Designing an antibody against a DksA/TraR zinc finger protein

A lone histidine, the only one in the target, sits on a helix crowded with charged side chains. That helix is part of the site approached here by an antibody Fv, on a DksA/TraR C4-type zinc finger domain-containing protein from Burkholderiales.

Target sequence: MRSLLRHRLDDLERRLLDMSQTIDVLLRESAGDSASGWTARDSVPRSRTVETALSEVRTALARFEDGSYGLCGTCGAPIEPERLASRPQVLRCRFCEQQG

Starting antibody: VH: QVQLQESGAEVMKPGASVKISCKATGYTSTSYYMEWMKQRPGGGLEYIGEIYPEDGDTYYNEKFKGKATFTADTSSNTAYMQLSSLTSEDSAVYYCARREGFTLYWGQGTTLTVSS VL: DIELTQSPATLSVTPGDSVSLSCRASQSIDLALHWYQQKSHEPPRLLIKYALARLSGIPSRFSGSGSGTDFTLSINSVETEDFGMYFCGQNLGLPYTFGGGTKLEIK

This is the structural model for those sequences.
């Protein structure tokens, strides 16, 4: 069960890394090409959002290695199985995530 | 280049079962997802679920649990989807799609007609 | 489930017109939004990945914008081969989902 979620995280990491690399190329092309650089830069989303998503996946993968995968990072309770099934990268249970 | 070939069109009666195949050629890796989609006439695409053939892991969209069953034969690079207890609501085009990292390769689609 | 709502359902235009197609996600999906074109009796064809990145071989008249929940596919100067169905799709959260589609048809 837990090993089955590992390859989903690996797959998600690869896709997020590809997204990050794609954004880097778009930003480089925009900076080099724009007659008014502000417009091109405003059109490409900030890499912080992608970096945050990638960090979440990598943290979940590290939890596989230390044996804590599936535990809420805030309260220590098991994360809901249905959340992990659809979003294996989640780091907190539904209750703690709602706390904002 | 990976090419996916789905089995041919099917005409079925209500209550029957059908098994749609999706054969990959041109690339033989087992480290990929095979995804399945449904498209009714005039409708959008619906994700049915996926299988990871290397270890047989499956995910089913809740809407299709009990309806669809995925299997794979890695020796023949073929994935299968069985649809059970067919009704007219199952009449659609069914696509397989092979996902390798960030790339999706689509089959040509299998038309299923369920009529009484 | 992450719902994708496309609008309008149909766009009737003359070749040479410019159009914008909308896709709204029920929750943030960052840039994990892809645009597909589908011609009659064919599988979908990926046009734009990650909301913004046009695939190799896709004409420059196609462009994508947006992030989070609001996304747009723009077609500058529609050509006759562009008529067909357009779908948005997301693969960030399971189950993966698609929008209902926008039909681009000749006026």

All structures and outcomes here are computed, and none comes from measured binding. Antibody residues carry H: (heavy) or L: (light) and are numbered sequentially along each chain; unprefixed residues, such as histidine H7, belong to the target. Each design is built from and compared with the current lead, initially the starting antibody.

Q: Explain briefly how H:G101D with L:L92Q changes binding to the target.

A: The pair erodes predicted binding. H:G101 in CDR-H3 only grazes D11 and R15, and L:L92 in CDR-L3 grazes L12. The variant cannot be placed reliably on the target, so its contacts offer no explanation.

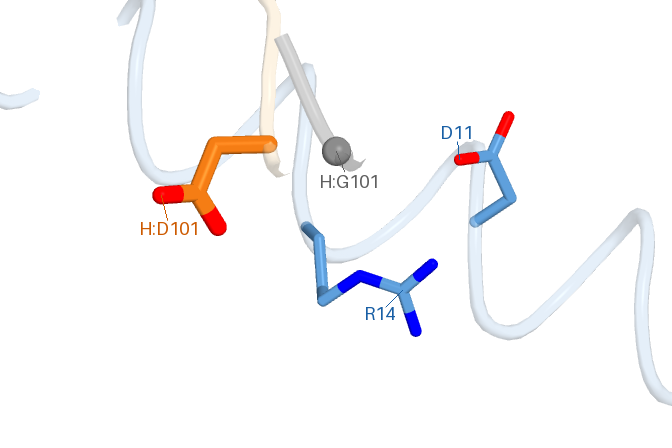
H:G101D near D11 and R14, with the old side chain gray, the new one orange and target residues blue. Dashes in these pictures mark polar contacts in a single prediction; the text counts only contacts that most of the models share.

Q: Is L:D30L with L:L94F harmful or helpful?

A: Neither, the prediction suggests. Leucine at L:30 in CDR-L1 rests against T49, as aspartate did. L:F94 keeps the S86 contact and reaches R8, but H:Y33 and H:D57 lose hydrogen bonds to H7. Gains and losses may cancel.

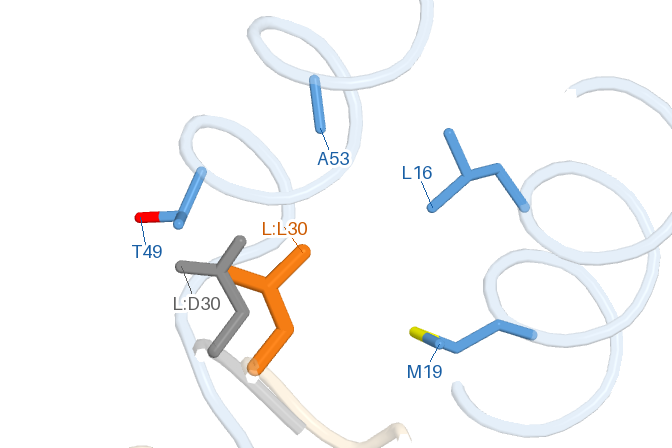
L:D30L with L16, M19, T49 and A53.

Q: Up, down or flat: how does H:Y52R with L:G93P affect binding?

A: Up, as modelled, and this becomes the current lead. Arginine at H:52 in CDR-H2 lies against H7, as tyrosine did. L:P93 has no steady contact, where glycine brushed S86, and H:Y33 and H:D57 lose hydrogen bonds to H7. The contacts do not explain the gain, though proline might usefully stiffen CDR-L3.

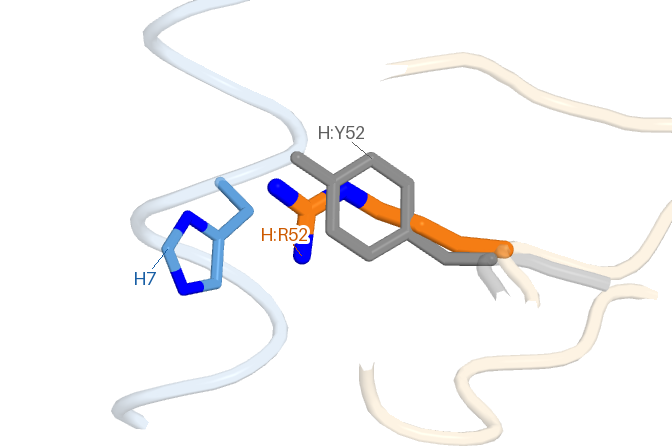
H:Y52R beside H7.

Q: Does L:L94P compromise recognition of the target?

A: Yes, predicted recognition suffers. Leucine sits against S86, while proline makes no lasting contact. A second consecutive proline probably restricts the loop, besides removing leucine's reach.

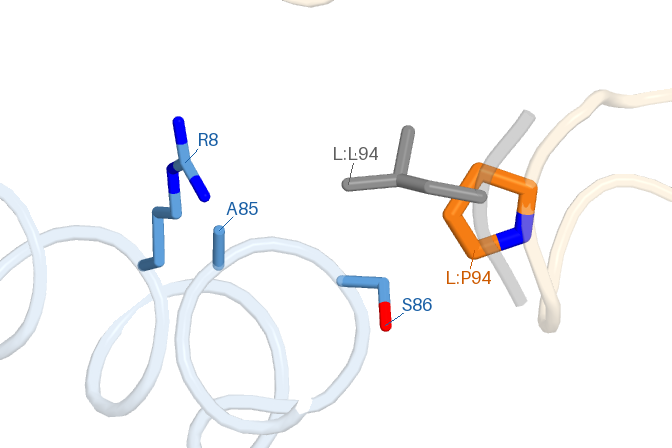
L:L94P with R8, A85 and S86.

Q: How does L:D30L alone change binding?

A: It boosts predicted binding and joins the current lead. Position L:30 still touches T49, and L:L94 gains a backbone hydrogen bond to S86. Leucine plausibly suits this largely nonpolar patch better than a charge does. L:L94F may have masked the benefit earlier, although the background also differed.

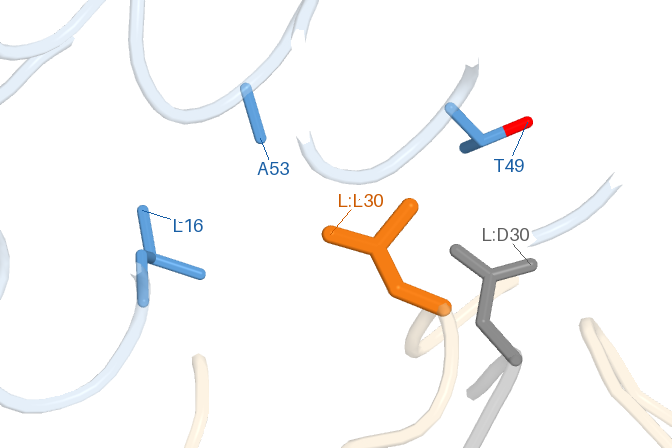
L:D30L with L16, T49 and A53.

Q: Is L:P93N with L:L94F harmful or helpful?

A: Harmful, by prediction. Proline at L:93 now lies against R87, as does its replacement. L:F94 adds an R8 contact and H:R52 bonds to H7, but only part of L:L94's hydrogen bonding to S86 survives. A looser hold on S86 may be the cost.

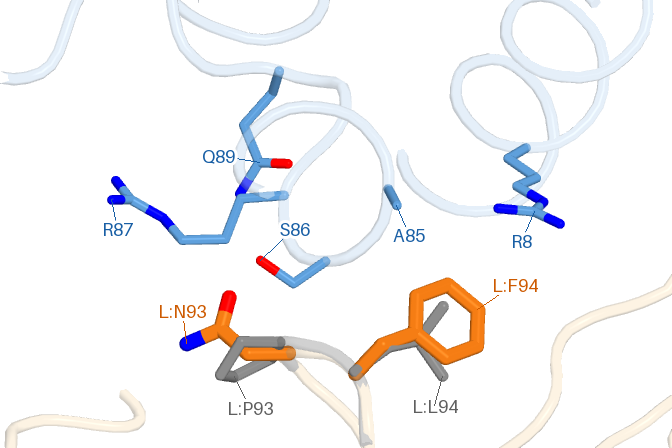
L:L94F and L:P93N with R8, S86 and R87.

Q: Up, down or flat: what do H:D55T, H:D57E, L:P93D and L:L94I do to binding?

A: Far down, in the model. The antibody shifts, and CDR-L3 leaves S86 and R87 for R8, which L:D93 pairs with and L:I94 touches. R8 loses its salt bridges to H:E50 and H:57, where glutamate bonds to H7 instead. H:T55 loses aspartate's faint contacts. The new acid may draw R8 from its partners, but no edit is isolated.

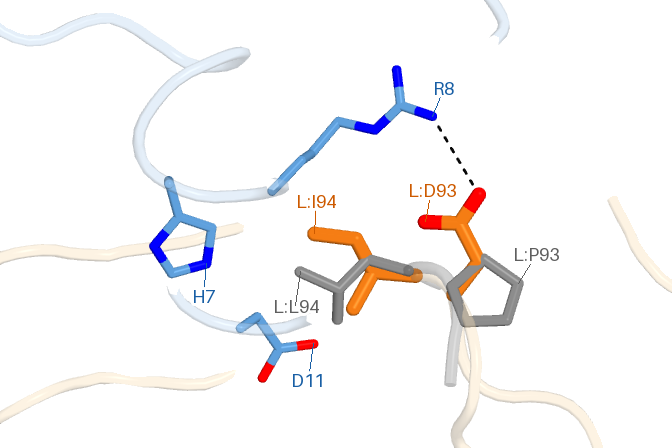
L:L94I and L:P93D with H7, R8 and D11, the old binder laid onto the new pose.

Q: Does H:R52Y with L:P93N compromise recognition?

A: Yes, computed recognition is compromised. H:Y52 keeps arginine's H7 contact, both it and H:D55 gain hydrogen bonds there, and L:N93 still meets R87. However, L:L94 loses a backbone bond to S86. Both designs with L:P93N weaken that bonding, hinting that proline supports it.

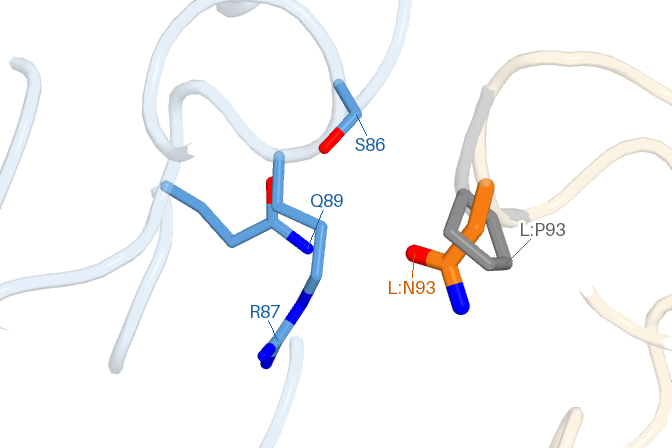
L:P93N with S86, R87 and Q89.

Q: Explain briefly how H:D55N, L:K49R, L:L94F and L:Y96S together change binding.

A: They severely erode predicted binding. Framework L:R49 forms a salt bridge with D18, which lysine only grazed, but the antibody shifts. L:S96 loses tyrosine's hydrogen bond to R15, L:F94 trades S86 for R8, and H:E50 releases R8. H:N55 loses faint contacts with L4 and H7. One new bridge seemingly cannot offset several lost anchors.

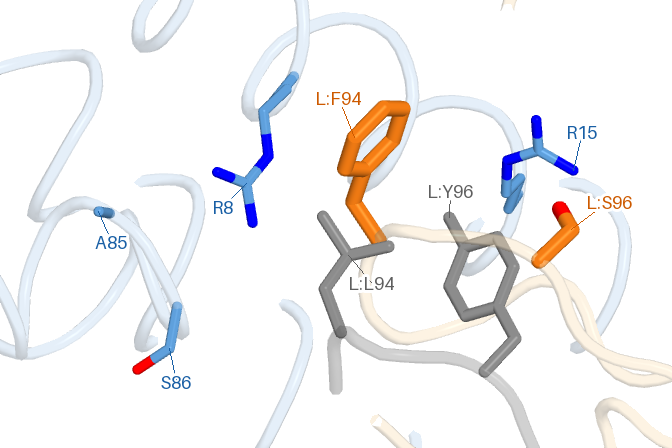
L:L94F and L:Y96S with R8, R15, A85 and S86.

Q: Is combining H:E100D, H:G101N, L:L31F and L:A32L harmful or helpful?

A: Helpful, according to the prediction, and all four enter the current lead. L:F31 retains leucine's contacts with M19, I23 and R46 and adds V50, while L:L32 settles against M19, which alanine only brushed. H:N101 lies against R15 and D18, and H:D100 comes just within reach of D11 and R15. H:R52 and H:D55 gain bonds to H7. Better filling of nonpolar and polar surfaces is plausible, though no edit can be credited alone.

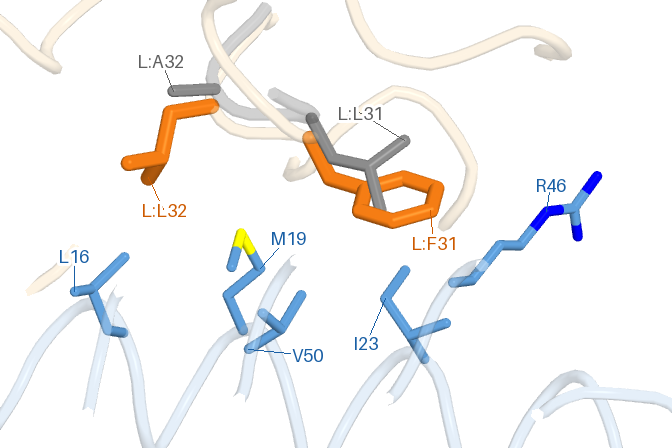
L:L31F and L:A32L with M19, I23, R46 and V50.

Q: Up, down or flat: how does H:R99W with H:F102H affect binding?

A: Sharply down, as computed. H:R99 forms a salt bridge with D11, despite the like charges of R8 and R15 nearby; tryptophan makes no steady contact. H:H102 bonds to D18, which phenylalanine grazed, but H:N101 loses R15 and D18. The missing D11 bridge is a likely contributor.

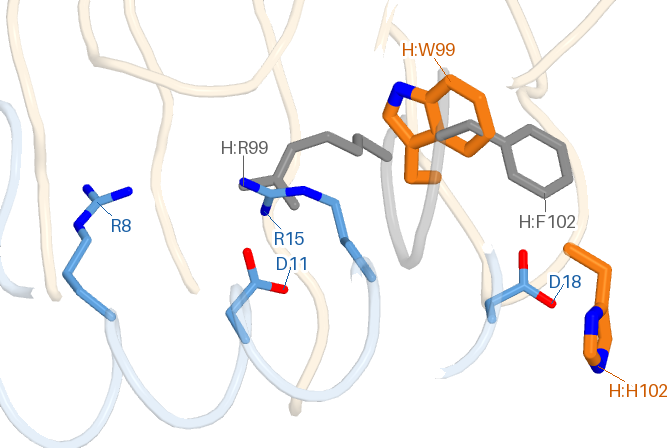
H:R99W and H:F102H with R8, D11, R15 and D18.

Q: Does H:D100V with L:Y96S compromise recognition?

A: Yes, predicted recognition is badly compromised. Valine loses aspartate's slight contacts, serine loses tyrosine's hydrogen bond to R15, and the bridge from H:E50 to R8 breaks. Both designs with L:Y96S fall steeply, which casts suspicion on that edit without isolating it.

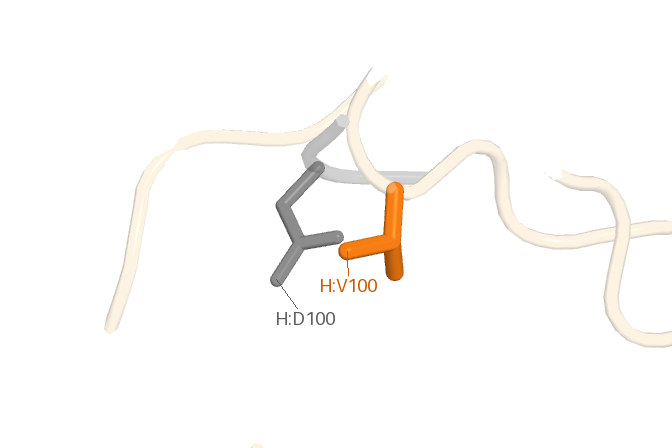
H:D100V, with no target residue close enough to be drawn.

Q: How does H:D57E with L:K49M change binding?

A: It greatly erodes modelled binding. The longer acid at H:57 stays against L4 but gives up the R8 salt bridge, bonding to S3 and the L4 backbone. L:M49 loses lysine's faint T22 contact and removes a positive charge near D18. Either edit could be responsible.

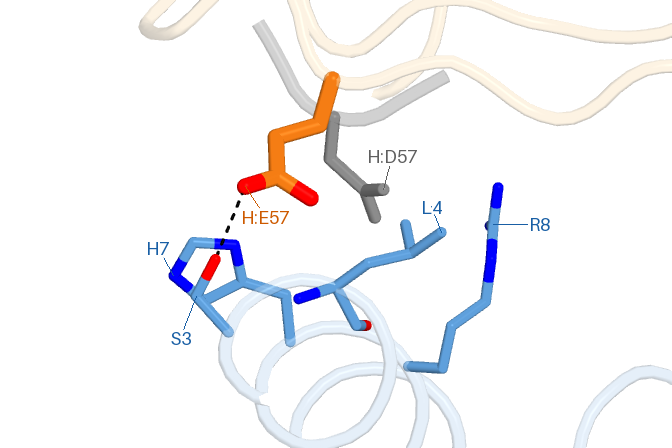
H:D57E with S3, L4, H7 and R8.

Q: Is H:D100P harmful or helpful?

A: Harmful, the model indicates. Aspartate only skims D11 and R15, and proline still skims D11, so the contacts explain little. Proline may distort CDR-H3, or the acid may help balance nearby arginines.

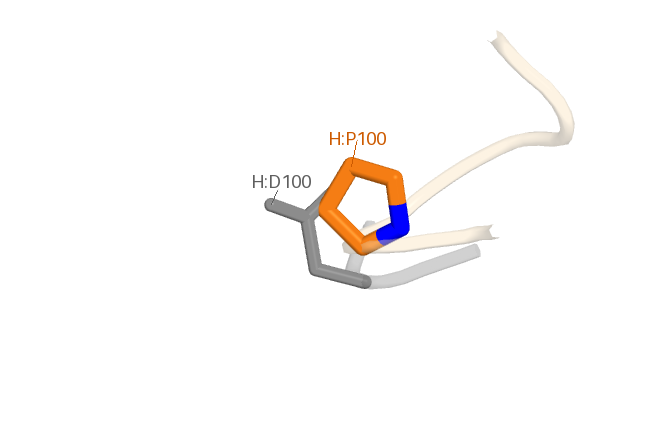
H:D100P, with no target residue near enough to show.

Q: Up, down or flat: what does H:R52Y with H:N101P do to binding?

A: Steeply down, by prediction. H:Y52 touches H7 without arginine's hydrogen bond, and H:P101 loses asparagine's contacts with R15 and D18. L:L94 also loses a bond to S86. Proline may again sit poorly in CDR-H3, though H:R52Y could share the blame.

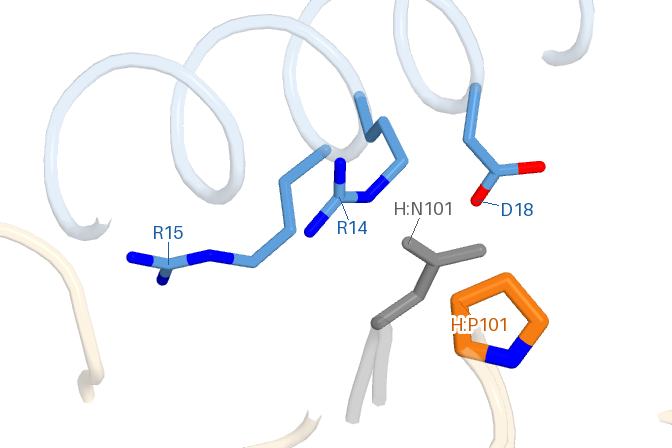
H:N101P with R14, R15 and D18.

Q: Do H:Y33F, H:D57G, L:L30I and L:A53F together compromise recognition?

A: Yes, modelled recognition declines. H:F33 in CDR-H1 keeps tyrosine's contacts with R8 and D11, and L:F53 in CDR-L2 presses on T22 and L26, which alanine only brushed. However, H:G57 loses the R8 bridge and most contact with L4, L:30 moves from M19 to T49, and H:N101 leaves R15. The added aromatic contact apparently cannot compensate.

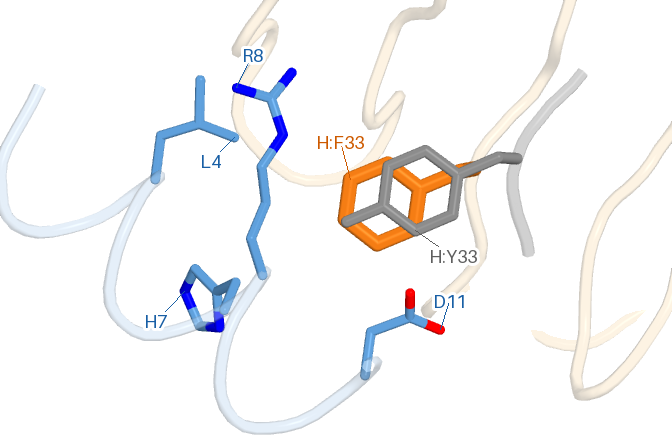
H:Y33F with L4, H7, R8 and D11.

Q: Explain briefly how H:D57Q changes binding.

A: It leaves predicted binding about as is, so the current lead stands. Glutamine gives up the R8 salt bridge but keeps L4, touches H7 and bonds to S3. That bridge therefore seems replaceable, and its loss alone is unlikely to explain the earlier declines.

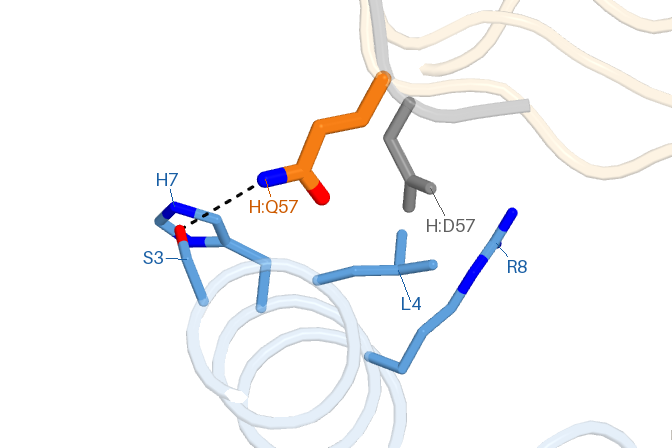
H:D57Q with S3, L4, H7 and R8.

Q: Is L:L52G harmful or helpful?

A: Harmful, as computed. Leucine in CDR-L2 rests on I23, whereas glycine offers a backbone hydrogen bond to W38. L:R54 gains a bond to the A35 backbone, but L:L30 leaves M19. The new polar contacts seem a poor exchange for nonpolar ones.

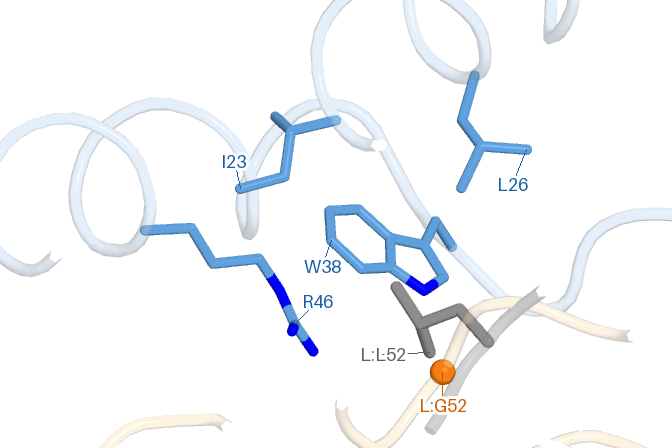
L:L52G with I23, L26, W38 and R46.

The best design carries H:Y52R, H:E100D, H:G101N, L:D30L, L:L31F, L:A32L and L:G93P. Its predicted binding is far better than the start's, and its interface is modelled with confidence.

Final antibody: VH: QVQLQESGAEVMKPGASVKISCKATGYTSTSYYMEWMKQRPGGGLEYIGEIRPEDGDTYYNEKFKGKATFTADTSSNTAYMQLSSLTSEDSAVYYCARRDNFTLYWGQGTTLTVSS VL: DIELTQSPATLSVTPGDSVSLSCRASQSILFLLHWYQQKSHEPPRLLIKYALARLSGIPSRFSGSGSGTDFTLSINSVETEDFGMYFCGQNLPLPYTFGGGTKLEIK

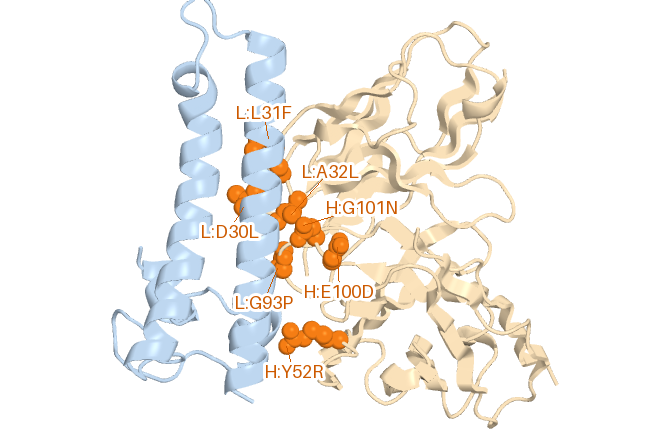
The whole final complex, with the target pale blue, the binder pale orange and side chains that differ from the start as orange spheres.

The predictions favor large nonpolar side chains over the patch around M19, I23 and V50: leucine at L:30, L:32 and L:52, and phenylalanine at L:31. Single edits support the leucines at L:30 and L:52 directly.

Along the charged helix, they favor complementary charges and hydrogen bonding: H:E50 for R8, H:R99 for D11, L:Y96 and H:N101 for R15, L:Y50 for D18, and H:R52 and H:D55 for H7. This evidence comes from the modelled contacts and from grouped edits. H:57 accepts aspartate or glutamine. At S86 and R87, the favored pair is L:P93 and L:L94, which holds S86 through backbone hydrogen bonds.

The predictions disfavor proline at L:94 or H:100 and glycine at L:52. Less certainly, they disfavor proline at H:101, tryptophan at H:99, serine at L:96 and edits that turn CDR-L3 from S86 toward R8.